# Designing a nanobody against UPF0125 protein DCS88_10350

The target is UPF0125 protein DCS88_10350 from Alphaproteobacteria, and the sequence shown may be one domain of it.

Target sequence: MKVSVAYAEPKKQMVLDVDVDEGASAVVAIERSGILARIPQINLAESKIGIFGKLIKPEQVLSPGDRLEIYRPALGKPPKKDRAAKEVAAEE

The binder is a 118-residue nanobody (VHH), whose variable loops are called CDR1, CDR2 and CDR3.

Starting binder: QVQLVESGGGLVRPGGSLRLSCAASGSISRILVMGWYRQAPGKQRELVARIGSGGITNYADSVKGRFTISRDNAKNAVYLQMNSLKPEDTAVYYCNAQTYPGGFASYWGQGTQVTVSS

Co-folded model of the target and the binder:
Amino acid sequence: MKVSVAYAEPKKQMVLDVDVDEGASAVVAIERSGILARIPQINLAESKIGIFGKLIKPEQVLSPGDRLEIYRPALGKPPKKDRAAKEVAAEE
Amino acid sequence: QVQLVESGGGLVRPGGSLRLSCAASGSISRILVMGWYRQAPGKQRELVARIGSGGITNYADSVKGRFTISRDNAKNAVYLQMNSLKPEDTAVYYCNAQTYPGGFASYWGQGTQVTVSS
């Protein structure tokens, strides 16, 4: 199945398409995408991840067409327009 | 509970070669990415090279063509072959790994000194 992995930078976003087996988790998609090697500033221990602005756990099973997003740690917030959703889900 | 141990540093003349090794031990299920960073006195730590489990690499521009990163997934080890060494490569070299499960975690080695001098 086809999914994507994205990393949001201030002015642009890196998006990588990746093929994974059905039932693959978010962590598998991140590993197979190669995004951690391509973008060395990503530190997952200090980052949150989400789908459609909703924070998820690394074990979250993905669906075809899902776009997994890795958020920057410095601001601790999702892309603009999705801040309210993140705030409700994660920062408590 | 993961420990990274670097080896292979030392003193070398300009133009020489060194090979750094870093082995991960402890309770390791999955290593998502490994790499080498370096820090010279009074400078910020900077990327040298990273390698993913599938072999995708990234090199700092200053080392491209001279340094080669490789990984042995069976041994949870990463290597840095450093050729054509220059005085500006003098730094403490640190191994880094990002791991899963048990949450995402990032581990650093204690560092190994590389000195390039006549």

The target's site combines helical residues, including Val27, Glu31, Leu36, Ala37 and Leu44, with loop residues such as Pro40, Ile42, Pro58 and Glu59. Numbering is sequential along each chain rather than following an antibody scheme.

All structures and effects on binding here come from computation, not experiment. Each round alters the binder, starting from the best design so far, and is judged against that design.

## Round 1: What does Leu32Phe do in CDR1?

Result: Leu32Phe is predicted to impair binding severely. The leucine rests against the target's Glu31 and Leu36, but with phenylalanine the complex cannot be modelled reliably. A broad, rigid ring probably fits this space poorly, so leucine stays.

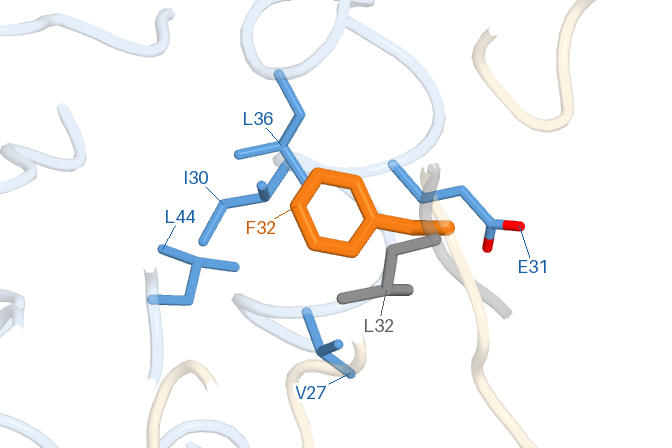
Leu32Phe laid onto the earlier pose near target Val27, Glu31 and Leu36, with the old side chain gray, the new one orange and target residues blue. Here and below, any dashes link polar atoms that lie close in one sampled model; the discussion ignores those that don't recur across predictions.

## Round 2: How does Gly52Phe affect the design?

Result: A large loss of binding is predicted for Gly52Phe. This CDR2 glycine only grazes the target's Ala37, and the variant has no dependable pose. Light contact need not mean spare room: glycine may let the loop lie close to the target. It is kept.

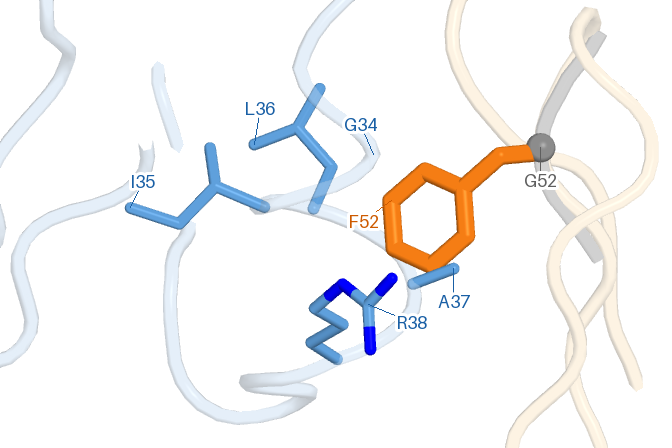
Gly52Phe laid onto the earlier pose near target Gly34, Leu36 and Ala37.

## Round 3: What happens with Gly54Phe and Ser106Gln together?

Result: Gly54Phe with Ser106Gln is predicted to improve binding, and both carry forward. In CDR2, Gly54 makes no lasting contact, whereas phenylalanine lies against the target's Glu31 and Arg32, whose side chains offer a ring nonpolar stretches to rest on. In CDR3, Ser106 skims the target's Asn43 and Ala45, while the longer glutamine settles against Asn43. This round cannot apportion the gain.

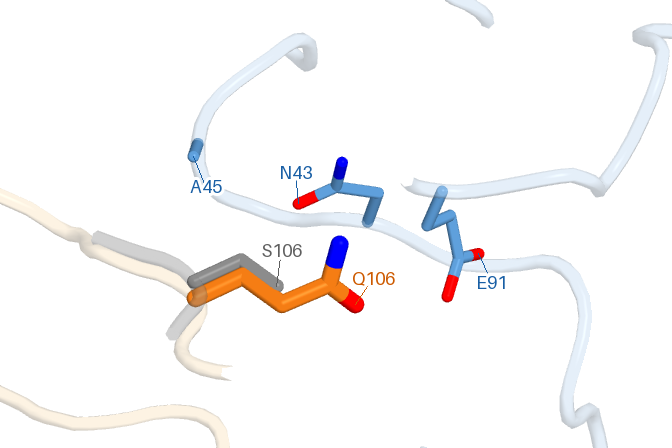
Ser106Gln beside target Asn43 and Ala45.

## Round 4: What follows from Arg50Lys?

Result: Predicted binding improves with Arg50Lys, which joins the best design so far. Both CDR2 side chains lean on the target's Pro40, but arginine hydrogen-bonds to the backbone of Leu36 and lysine to that of Pro40. The charge is unchanged, so the smaller side chain may simply fit more easily.

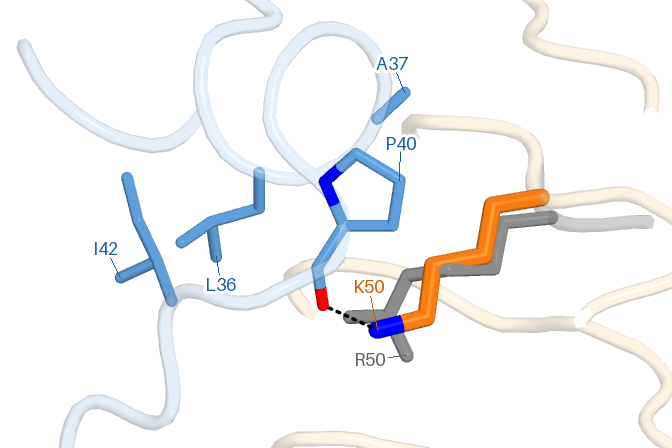
Arg50Lys beside target Leu36, Ala37 and Pro40.

## Round 5: What does Phe104Ser do in CDR3?

Result: Phe104Ser is expected to impair binding sharply and is dropped. The ring covers a nonpolar target patch made of Val27, Leu44, Ala45 and Pro58. With serine no credible pose emerges, probably because a small polar group cannot fill that space.

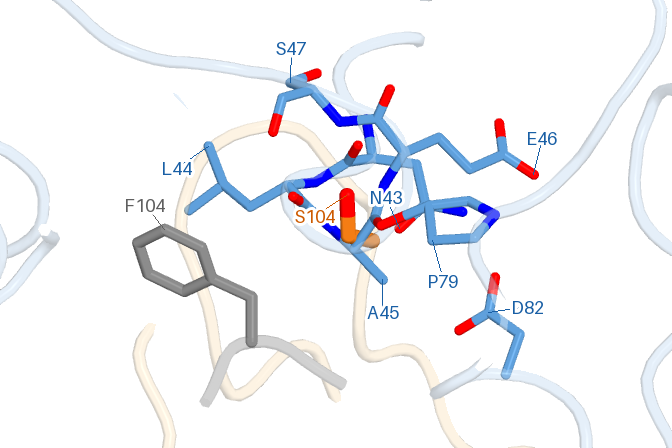
Phe104Ser laid onto the earlier pose near target Asn43, Leu44 and Ala45.

## Round 6: How does Tyr100His fare?

Result: For Tyr100His, the prediction is greatly impaired binding. This CDR3 tyrosine sits against the target's Val27, Pro58 and Glu59 and hydrogen-bonds to Glu59. Histidine leaves the pose uncertain, perhaps because its smaller, more polar ring suits valine and proline poorly. Tyrosine remains.

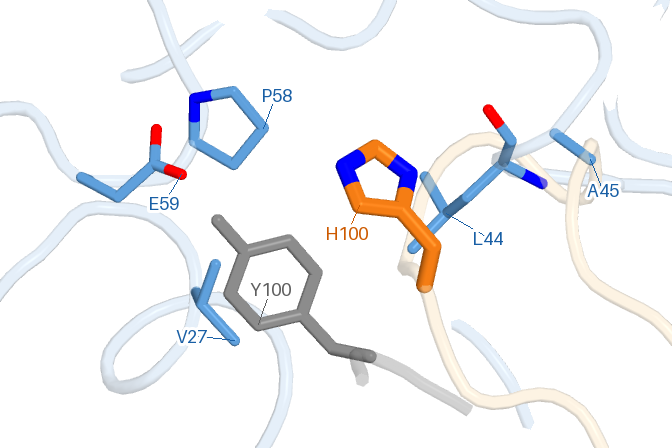
Tyr100His laid onto the earlier pose near target Val27, Pro58 and Glu59.

## Round 7: What do Tyr100Phe and Gln106Ser do together?

Result: Tyr100Phe with Gln106Ser leaves predicted binding about the same, and neither is adopted. Phenylalanine retains the packing on the target's Val27, Pro58 and Glu59 without the hydrogen bond. Gln106 now only brushes the target's Asn43, Ala45, Asp82 and Ala85, and serine likewise brushes Asn43 and Ala45. Both changes may be neutral, or they may cancel.

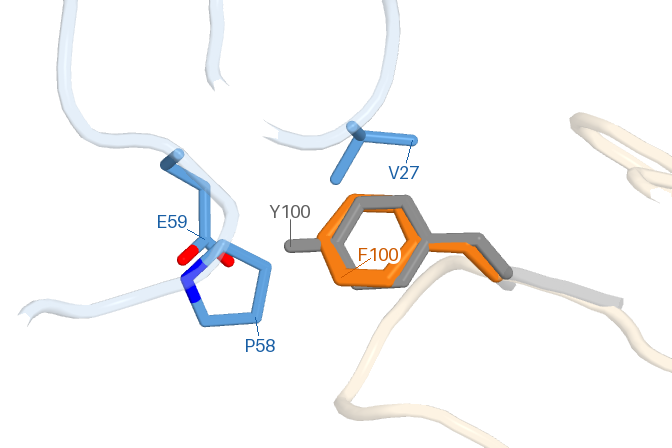
Tyr100Phe beside target Val27, Pro58 and Glu59.

## Round 8: What is the effect of Phe104Tyr?

Result: Phe104Tyr is predicted to impair binding, so phenylalanine stays. Tyrosine still meets the target's Leu44, Ala45 and Pro58 but loses Val27, which the binder's Leu32 now touches. The added hydroxyl may sit awkwardly in these nonpolar surroundings and displace the ring.

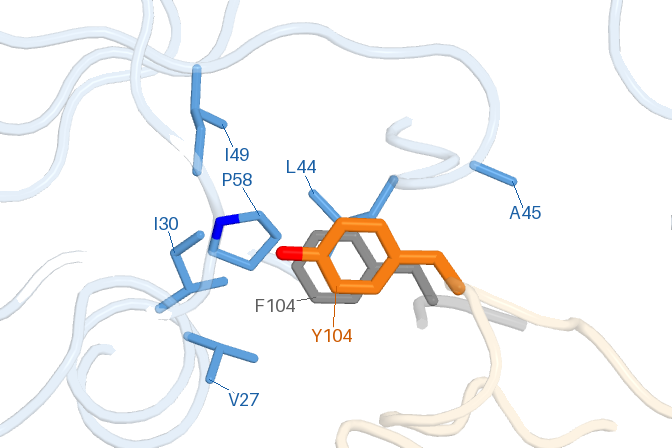
Phe104Tyr beside target Val27, Leu44, Ala45 and Pro58.

## Round 9: What happens with Gln98Leu?

Result: Modelled binding is heavily impaired by Gln98Leu, and glutamine is retained. Its amide reaches from CDR3 to hydrogen-bond with the target backbone at Ile42 and Leu44. Leucine cannot make such bonds, which likely explains why no trustworthy pose is found.

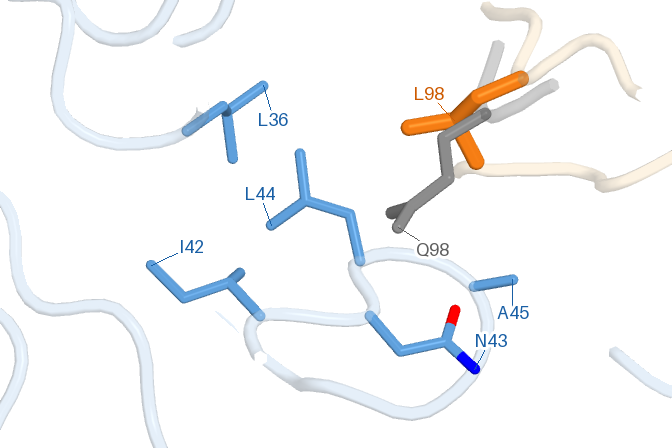
Gln98Leu beside target Ile42, Asn43 and Leu44.

## Round 10: What does Tyr100Phe do alone?

Result: Tyr100Phe makes no appreciable difference to predicted binding, and tyrosine stays. The ring again covers the target's Val27, Pro58 and Glu59, so the lost hydrogen bond to Glu59 appears dispensable. Comparison with round 7 also suggests that glutamine and serine serve about equally at binder position 106.

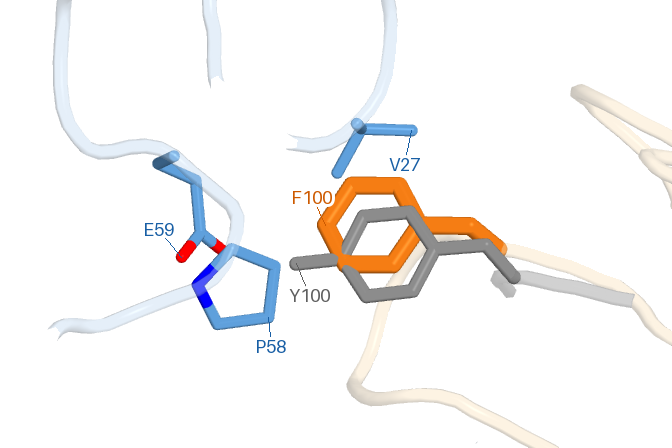
Tyr100Phe beside target Val27, Pro58 and Glu59.

## Round 11: How does Phe104Ala affect the design?

Result: Phe104Ala is predicted to impair binding drastically and is discarded. The ring's contacts with the target's Val27, Leu44, Ala45 and Pro58 give way to an unresolved pose. Alanine is nonpolar yet fares like serine, suggesting that this patch needs bulk as well.

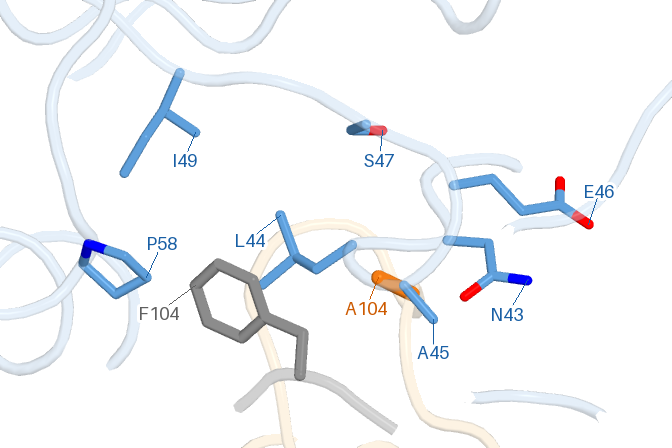
Phe104Ala laid onto the earlier pose near target Leu44, Ala45 and Pro58.

## Round 12: What follows from Ser53Ile and Ile56Arg together?

Result: Together, Ser53Ile and Ile56Arg greatly impair predicted binding, and neither is kept. In CDR2, Ser53 touches and hydrogen-bonds to the target's Glu31, while Ile56 rests on Gly34 and Arg38. The variant cannot be placed with confidence. Isoleucine removes the bonding hydroxyl, and arginine brings positive charge near the target's Arg38, so either or both could be responsible.

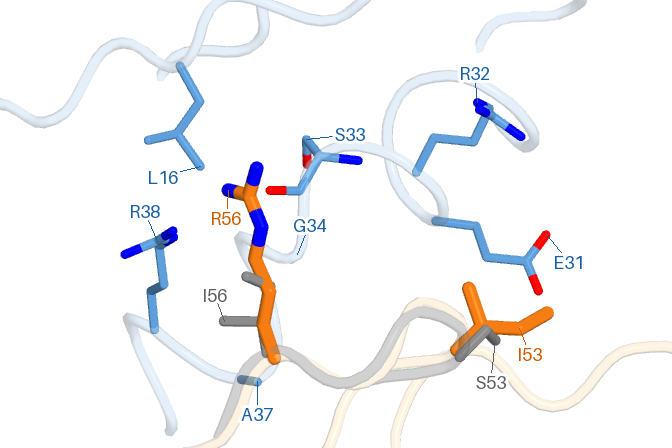
Ser53Ile and Ile56Arg laid onto the earlier pose near target Glu31, Gly34 and Arg38.

## Round 13: What does Leu32Phe do in the present design?

Result: Leu32Phe is again predicted to impair binding severely, so leucine remains. It still nestles against the target's Glu31 and Leu36, and phenylalanine still yields no reliable pose. The changes adopted since round 1 apparently make no room for a ring.

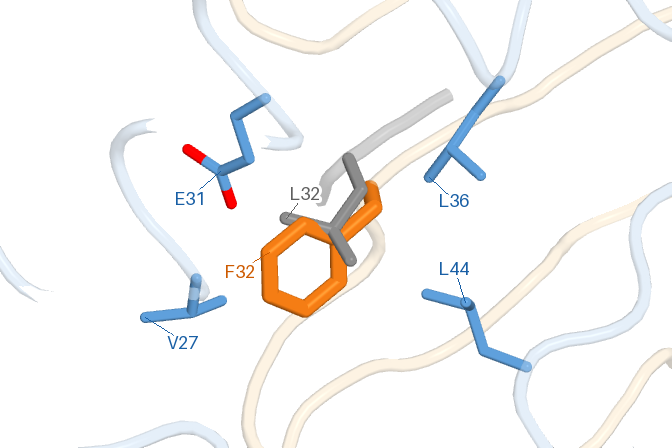
Leu32Phe beside target Val27, Glu31 and Leu36.

## Round 14: How does Gly52Asp fare?

Result: Gly52Asp brings a steep fall in predicted binding and is set aside. Aspartate presses on the target's Ala37, which glycine only grazes, but other contacts disappear. The binder's Val33 no longer packs against target Ala37, nor Ser53 against Glu31, nor Ile56 against Gly34. Taken with round 2, this suggests that a side chain here wedges the surfaces apart.

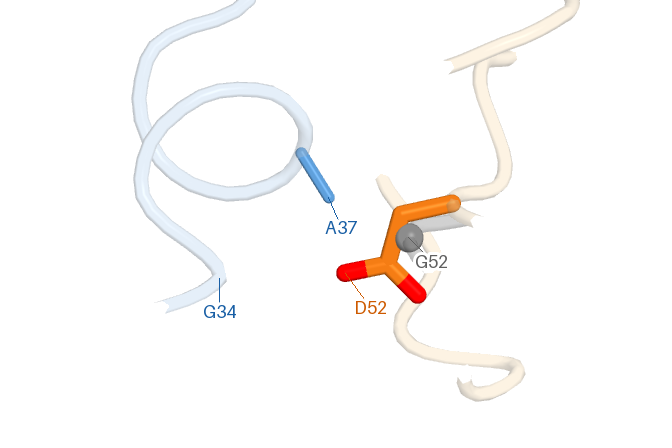
Gly52Asp beside target Gly34 and Ala37.

## Round 15: What is the effect of Gln98Ile?

Result: The prediction for Gln98Ile is badly impaired binding, and glutamine stays. Isoleucine touches the target's Leu44 but cannot hydrogen-bond to the backbone there or at Ile42, and the binder shifts. Its Arg30 loses both packing and a salt bridge with target Glu31, and its Leu32 leaves Leu36.

The binder gains hydrogen bonds from Lys50 to the target's Leu36 backbone and from the Ser53 backbone to Glu31, while its Asn58 packs against Ala37. These evidently do not compensate, suggesting that glutamine anchors the pose.

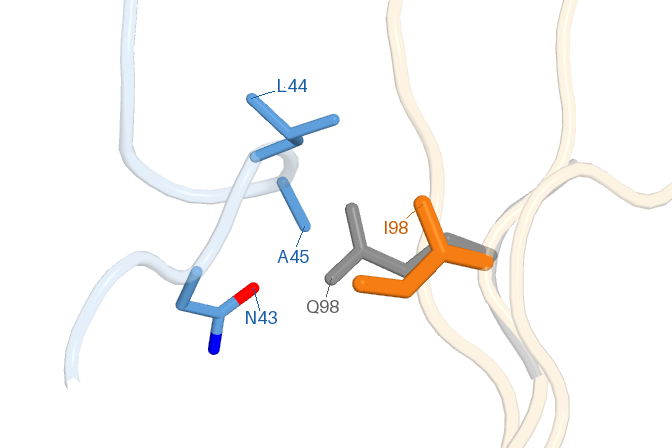
Gln98Ile near target Asn43, Leu44 and Ala45, with the old binder laid onto the new pose.

## Round 16: What does Pro101Ser do in CDR3?

Result: Pro101Ser is predicted to improve binding and is carried forward. Neither residue makes lasting contact with the target, so the contacts do not explain the gain. Possibly a freer backbone helps the binder's nearby Tyr100 and Phe104 settle.

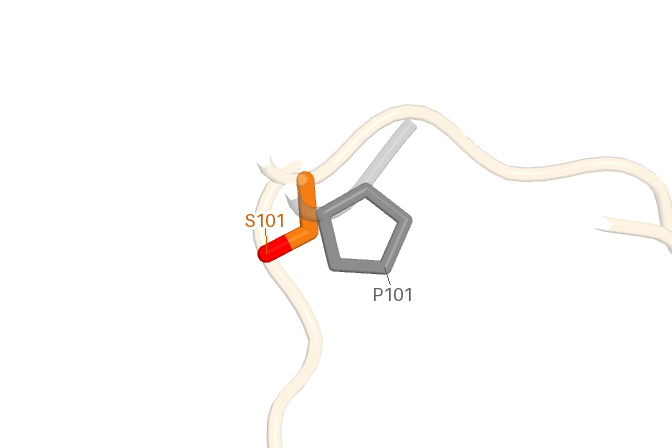
Pro101Ser, with no target residue close enough to be drawn.

## Round 17: What happens with Lys50Leu?

Result: Predicted binding is essentially unchanged by Lys50Leu, and lysine stays. Both side chains lie against the target's Ala37 and Pro40, but leucine lacks the charge and the hydrogen bond to the Pro40 backbone. Fit therefore seems to matter more here than either feature.

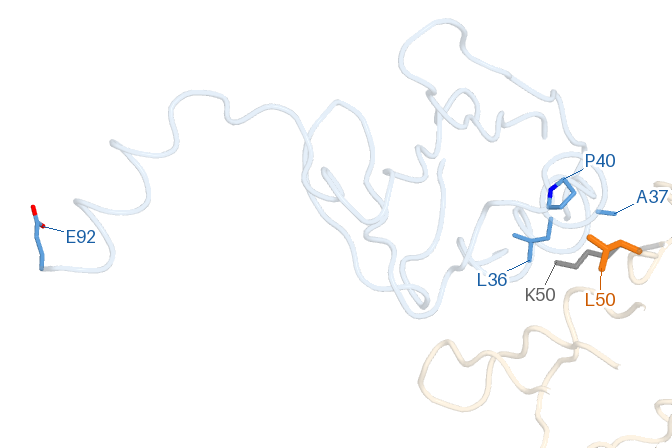
Lys50Leu beside target Leu36, Ala37 and Pro40.

## The final design

The best design overall comes from round 16 and carries Arg50Lys, Gly54Phe, Pro101Ser and Ser106Gln. It is predicted to bind far better than the starting design, and its interface is modelled with confidence.

Final binder: QVQLVESGGGLVRPGGSLRLSCAASGSISRILVMGWYRQAPGKQRELVAKIGSFGITNYADSVKGRFTISRDNAKNAVYLQMNSLKPEDTAVYYCNAQTYSGGFAQYWGQGTQVTVSS

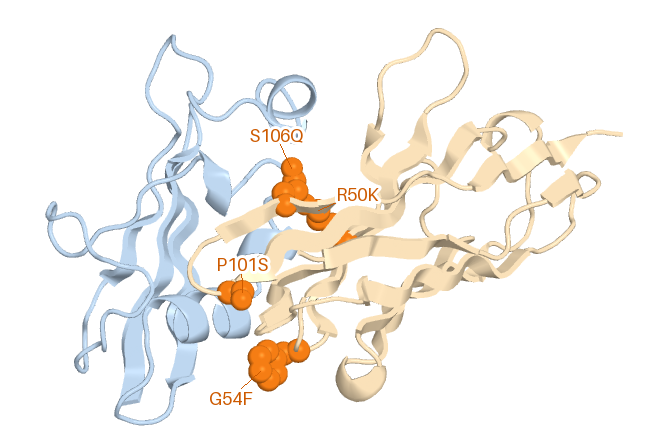
The final complex, with the target pale blue, the binder pale orange and side chains that differ from the start as orange spheres.

## What this target wants from a binder

In CDR3, the predictions favor aromatic rings over the target's Val27 and Pro58: phenylalanine at binder position 104, and tyrosine or phenylalanine at 100. They also favor glutamine at 98 to bond with the target backbone at Ile42 and Leu44, and serine over proline at 101. Position 106 seems tolerant.

In CDR1 and CDR2, they favor leucine at 32, glycine at 52, and lysine or leucine at 50 against the target's Pro40. Phe54, beside the target's Glu31 and Arg32, belongs to an improving pair but is untested alone. The binder's Ser53 and Ile56 are best retained, though they are only tested jointly. Its Arg30, Val33, Leu47 and Asn58 also contact the target but are never varied.

The predictions argue against a ring at binder position 32, added bulk at 52, branched nonpolar side chains at 98, histidine at 100, and a small or hydroxyl-bearing side chain at 104.